# A nanobody against DNA-directed RNA polymerase subunit delta from Spiroplasma

Target: MQNETLIEIAYSFLCKKEKSSFNEIWTHVKKQCNISKENEEKFAGELYTGMILNANFFLKNDKFWYKRSEVSLEEIKEQLTRVEIPSNKEDE

Starting nanobody, numbered sequentially along the chain: QVQLQESGGGLVQAGGSLRLSCAASERIDSLFGVGWFRQGPGKEREFAAAINVLLDTTYYADSVKGRFTISRDNDKNTVYLQMNSLKPDDTAVYYCAAIPRGRGYSTRNEKDYDYWGQGTQVTVSS

In silico complex, binder last:
């Protein structure tokens, strides 16, 4: 399964909504692509990484995914500066 | 680099319970998965239980289903393995292991795990 196919399906789903959790998007993608239980971890991991890297998706601090076009520049800047919680380090 | 430290092992009689803890040096919610593997005397290391952090799902080896429960506490950066109805065959060194995001895609496959704890001994007497 190509990442572009999973990403396209995820984006189409997100376009029908104001926001969506990753698990909601994944449930839709899994059904549309007929992904087996044996392969679900692989493809979910690939989808998540692809969404992080794709310019059309934006993950806000509320843990919901939004269309990037609907997130203001000020909110993007604000979120980037608020990631700096001193006692916790996240992998990039 | 994720550092993992297991605790909670010990000697317990058959039918008893133990709870293992795995403290991580990184936030659990930044990982792809965390798992428990075990190696009994004279045996190969085998999968016991895992939590896929991304999917918020759990997986268990057939030999422990219904008796073991994996869980996490994100605030404490800790994963737990509650082991009930212990049997002598559960005697093993139990290892906590982790998969970072962007690597490995099966929490049940030992080879997908990049980071390993040093292990904690669980001994179940008859």

All structures and binding effects here are computed estimates that only experiments could confirm.

## CDR3 at target E41 and Y48

The mutant T107N + R108S is expected to be a much weaker binder than its parent, the starting design. In the parent's CDR3, T107 lies against target E41 and hydrogen-bonds to it through both backbone and side chain, while R108 only grazes target K37, E38 and E41. The mutant cannot be placed reliably on the target. Disturbing T107 is a plausible cause, but a positive charge beside two glutamates also disappears.

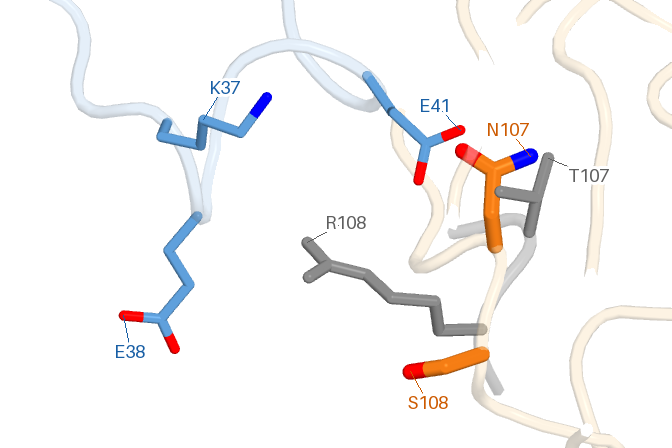
T107N + R108S laid onto the parent's pose near target K37, E38 and E41, with old side chains gray, new ones orange and target residues blue. Throughout, dashed lines are the polar contacts of just the one model drawn; the text counts only contacts that most of the models share.

V53F + R101L is favored by the calculation and becomes the parent. Leucine at binder position 101 gives up arginine's hydrogen bond to target Y48 but still rests against that tyrosine, whose ring suits a nonpolar partner. Binder position 53 makes no lasting contact before or after, and binder R108 gains a hydrogen bond to the backbone of target E38. Neither change can be credited alone.

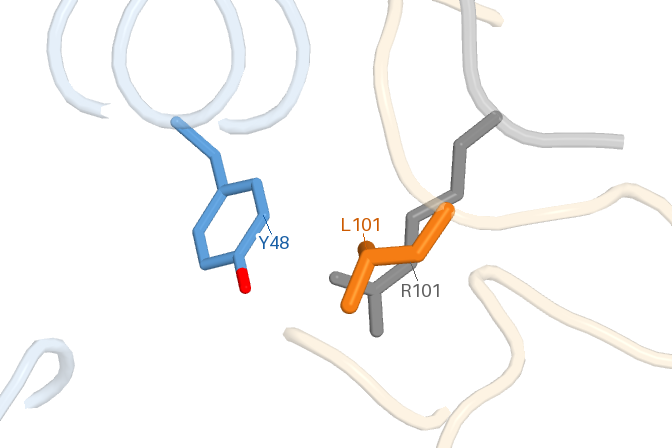
R101L beside target Y48.

With T107R, predicted binding is much weaker, and the parent stays. Arginine might seem a natural partner for target E41, but threonine's close, hydrogen-bonded fit gives way to an uncertain binding mode. This single change suggests that fit matters more here than opposite charge.

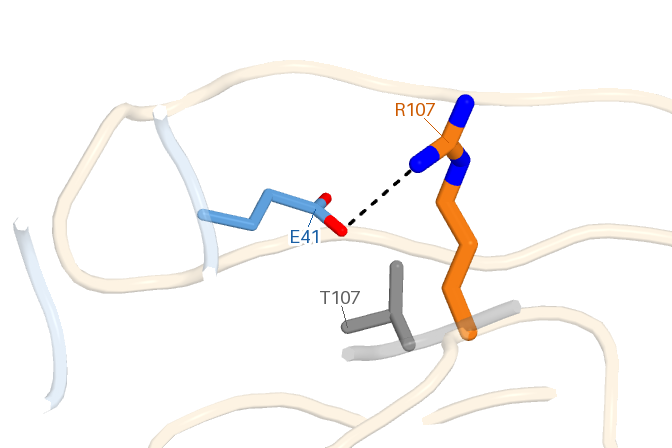
T107R beside target E41.

## The CDR2 leucines and neighboring loops

The calculation strongly disfavors L55R + Y105W. Binder L55 nestles among target W26, E40, E41 and A44, whereas Y105 only brushes target E41 and K42 in this parent. No dependable arrangement emerges for the mutant. Arginine may suit the tryptophan and alanine poorly despite the nearby acids, though the larger ring at 105 could also interfere.

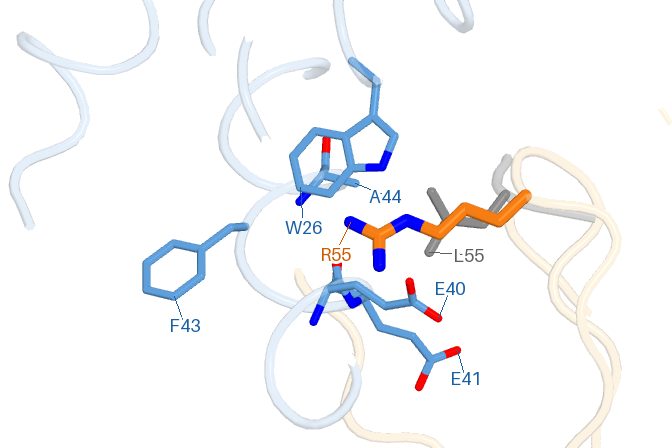
L55R laid onto the parent's pose among target W26, E40, E41, F43 and A44.

E26D + L55K is also expected to bind much more weakly. Binder E26, in CDR1, has no regular partner on the target, so suspicion falls on lysine replacing the well-seated L55. The mutant's position is unresolved, but the result is consistent with a need for a nonpolar side chain against target W26 and A44.

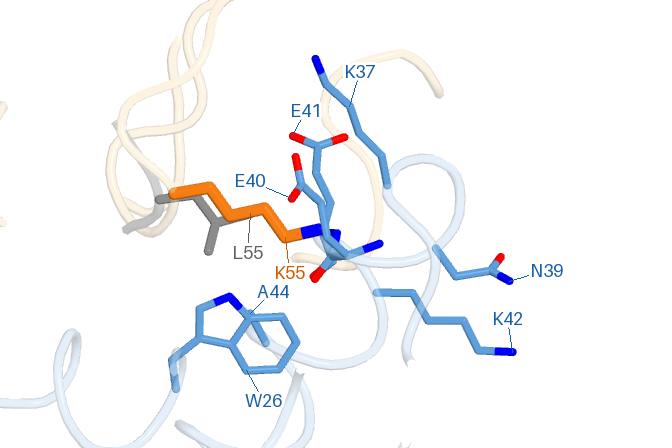
L55K laid onto the parent's pose near target W26, K37, E40, E41 and A44.

Predicted binding is far weaker for L54F + Y59G + R103I. In the parent, L54 fills a hydrophobic patch formed by target F22, A44 and Y48. Binder Y59 hydrogen-bonds to target E40 and leans on E41, and R103 skims target G45 and T49. Phenylalanine may crowd the patch and glycine removes a whole side chain, but without a trustworthy model these effects cannot be separated.

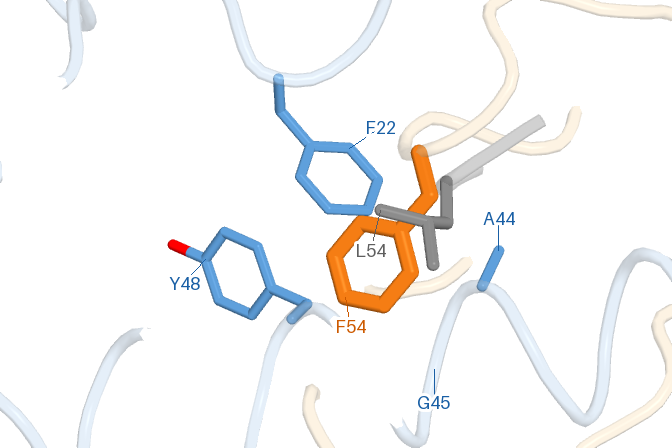
L54F beside target F22, A44, G45 and Y48.

L101Y + T107Y is heavily disfavored, so the parent still carries only V53F + R101L. Large rings replace both the leucine against target Y48 and the threonine bonded to target E41, and the complex becomes uncertain. Given T107R, excess bulk at 107 could be enough to explain this.

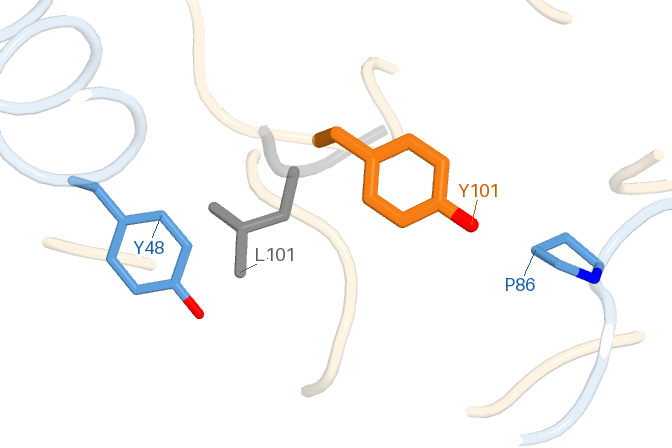
L101Y laid onto the parent's pose near target Y48 and P86.

## CDR1 and the surroundings of target E41

I28T + S106G + E110A is expected to be a stronger binder and takes over as the parent. Binder positions 28 and 110 make no consistent target contact, and 106 only grazes target E41 as either residue. The differences appear elsewhere: binder Y105 settles against target G45 and E46, while the hydrogen bonds from binder Y59 to target E40 and from binder R108 to target E38 disappear. Glycine may let CDR3 adjust, and removing E110 may ease repulsion from this acidic surface, but neither is tested alone.

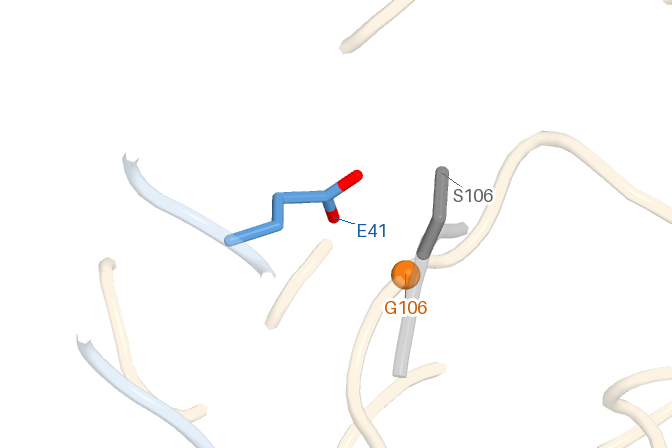
S106G beside target E41.

D29S leaves predicted binding about the same and is not kept. The aspartate in CDR1 has only a glancing contact with target K63, and serine has no persistent one. That charge pairing seems to contribute little in this parent.

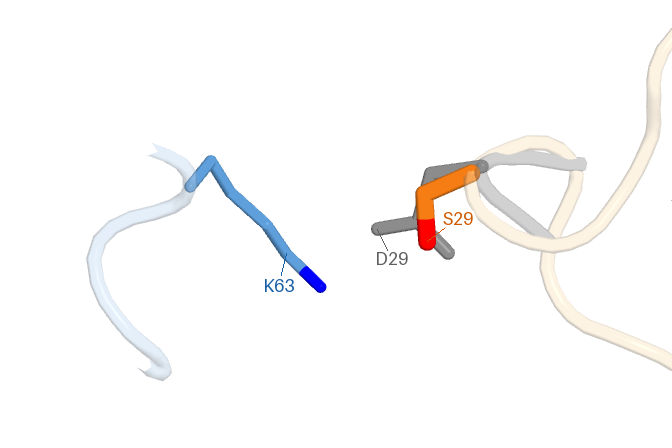
D29S near target K63.

For Y59K, predicted binding is weaker, and tyrosine stays. The lysine keeps contact with target E41 and adds a salt bridge to it, but binder R108 loses its own bridge to the same glutamate. The two positive side chains appear to compete, so the mutant merely trades one bridge for another while giving up an aromatic ring.

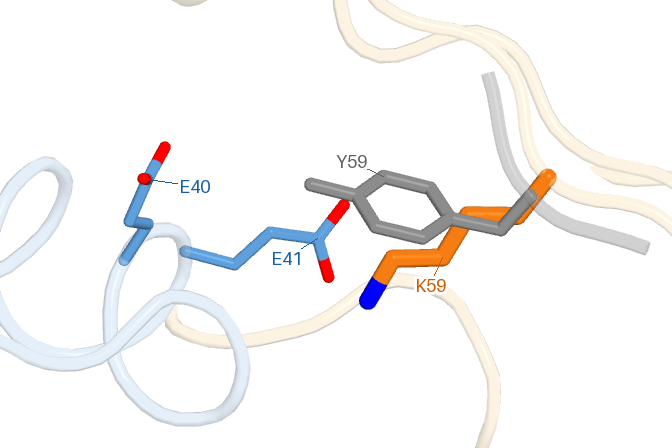
Y59K beside target E40 and E41.

The calculation is essentially indifferent to V34M, and the parent is retained. Neither valine nor methionine at this CDR1 position engages the target, which fits the neutral result.

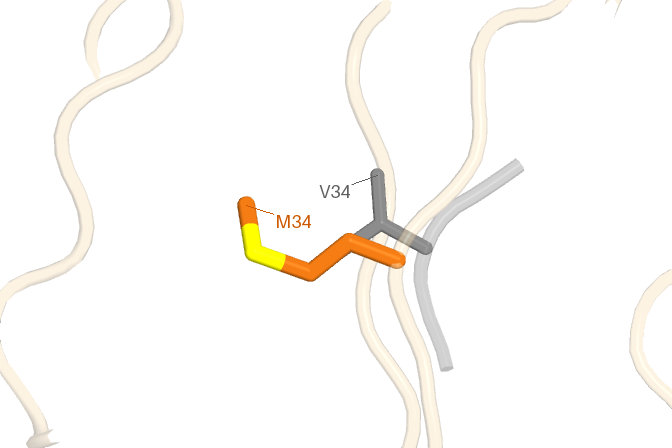
V34M, with no target residue close enough to be drawn.

## CDR2 and CDR3 across the target's helical face

N52R + L54R + L101I is expected to be a far weaker binder. The changes affect binder N52's hydrogen bond to target E41, L54's seat among target F22, A44 and Y48, and L101's contact with Y48. The mutant finds no well-defined placement. A charge in the hydrophobic patch is probably costly, though the other changes may contribute.

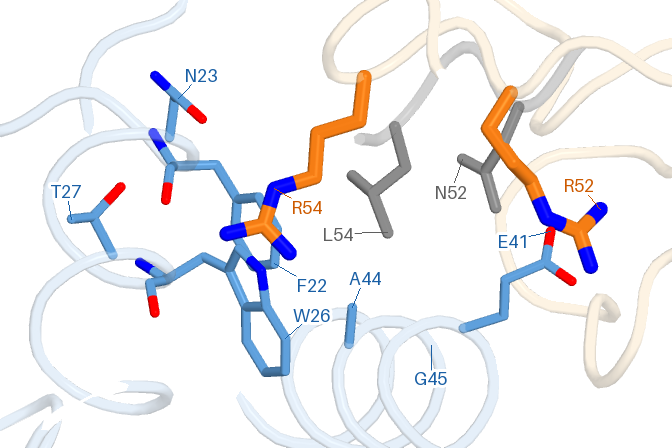
L54R and N52R laid onto the parent's pose near target F22, W26, E41, A44 and G45.

L101R + Y113M is strongly disfavored by the calculation. The restored arginine touches target Y48 without its original hydrogen bond, and binder position 113 remains out of steady contact. Binder F32 even gains contact with target E41, and Y59 regains its bond to target E40, so the contacts do not explain the large drop. The result agrees with a preference for leucine at 101, but Y113M could instead unsettle the loop.

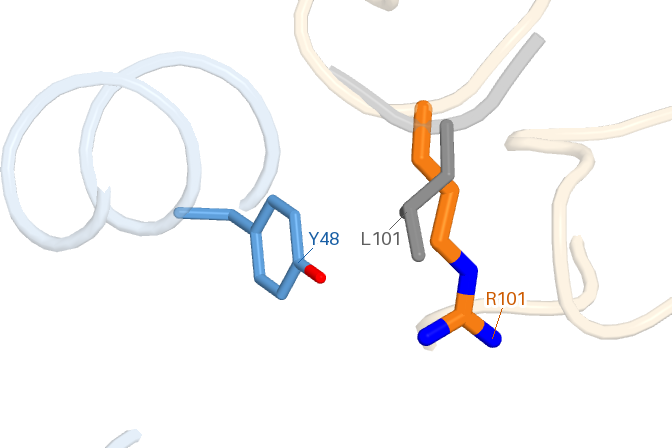
L101R beside target Y48.

With G104L + T107S, predicted binding is much weaker and the geometry is unreliable. Binder G104 passes close to target G45, where a leucine may not fit. Serine keeps threonine's hydroxyl but lacks the methyl group that may help seat it against target E41. Either change could be responsible.

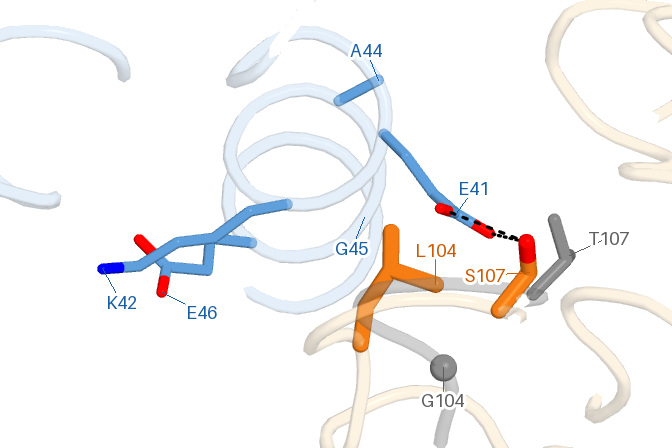
T107S and G104L near target E41, K42, A44, G45 and E46.

The mutant L55R + Y59R + Y105S is expected to bind far more weakly. It replaces the leucine at target W26 and A44, the tyrosine on target E41, and the tyrosine covering target G45 and E46. Serine could in principle keep Y105's backbone hydrogen bond to target K42, but not the ring's broad contact. No convincing complex results, as with the earlier mutants that put a charge at 55.

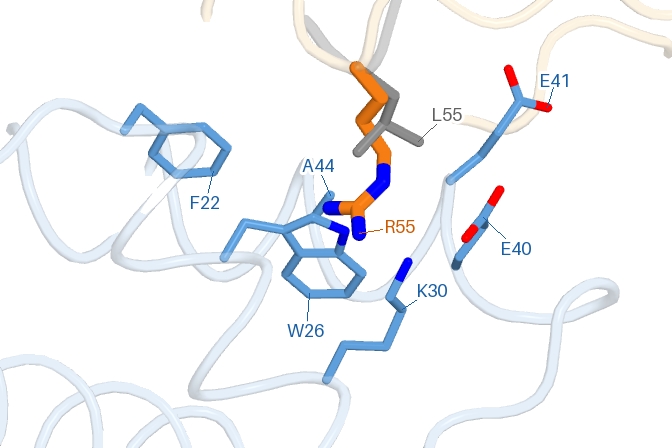
L55R laid onto the parent's pose near target F22, W26, K30, E40, E41 and A44.

L54G + Y59F is likewise heavily disfavored, and its docking is uncertain. Glycine would leave the patch at target F22, A44 and Y48 unfilled. Phenylalanine keeps the ring that binder Y59 sets against target E41, and the missing hydroxyl has no target hydrogen bond in this parent, so L54G is the likelier cause.

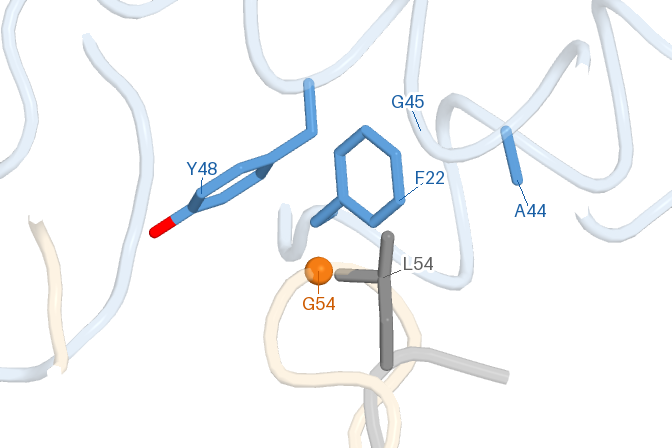
L54G beside target F22, A44, G45 and Y48.

Predicted binding is stronger with I99V, which is carried forward. Neither side chain at this CDR3 position makes regular contact with the target. However, binder F32 now lies against target E41 and G45, and binder Y59 recovers its hydrogen bond to target E40. The smaller residue presumably acts indirectly, letting neighboring loops settle.

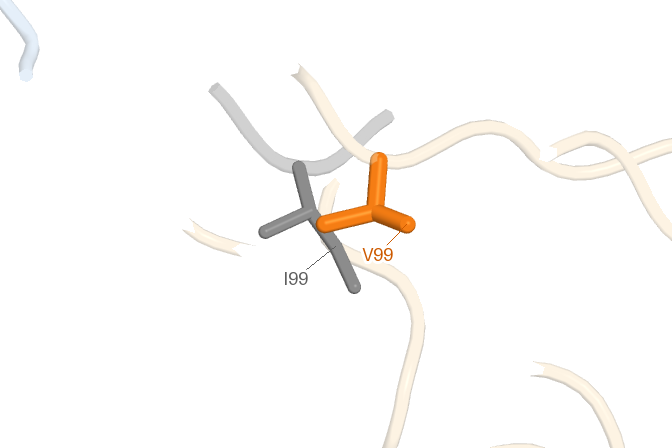
I99V, with no target residue close enough to be drawn.

## What this target wants from a binder

The best design carries I28T + V53F + I99V + R101L + S106G + E110A. It has a confidently modelled interface and is expected to be a much stronger binder than the starting nanobody.

Final sequence: QVQLQESGGGLVQAGGSLRLSCAASERTDSLFGVGWFRQGPGKEREFAAAINFLLDTTYYADSVKGRFTISRDNDKNTVYLQMNSLKPDDTAVYYCAAVPLGRGYGTRNAKDYDYWGQGTQVTVSS

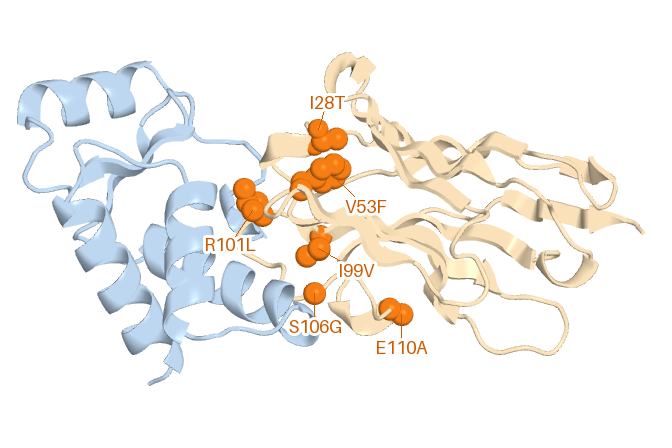
The final complex, with the target pale blue, the binder pale orange and side chains that differ from the start as orange spheres.

The predictions favor medium-sized nonpolar side chains on the target's hydrophobic surface: binder L54 at F22, A44 and Y48, L55 at W26 and A44, and L101 at Y48. Beside this surface, target E41 is the polar hub. It takes hydrogen bonds from binder N52 and T107 and a salt bridge from R108, with the rings of F32 and Y59 against it.

Binder Y59 also hydrogen-bonds to target E40, and R108 to the backbone of target E38. Binder Y105 covers target G45 and E46, pairs backbones with target K42, and joins the backbone of binder G102 in hydrogen-bonding to target T49. At the edge, binder D29 forms a salt bridge with target K63, although it seemed dispensable earlier.

The calculations argue against replacing binder L54, L55 or T107 and against adding positive charge simply because the target is acidic, though only T107R and Y59K test these points singly. They favor keeping the central contacts intact and refining the loop residues around them.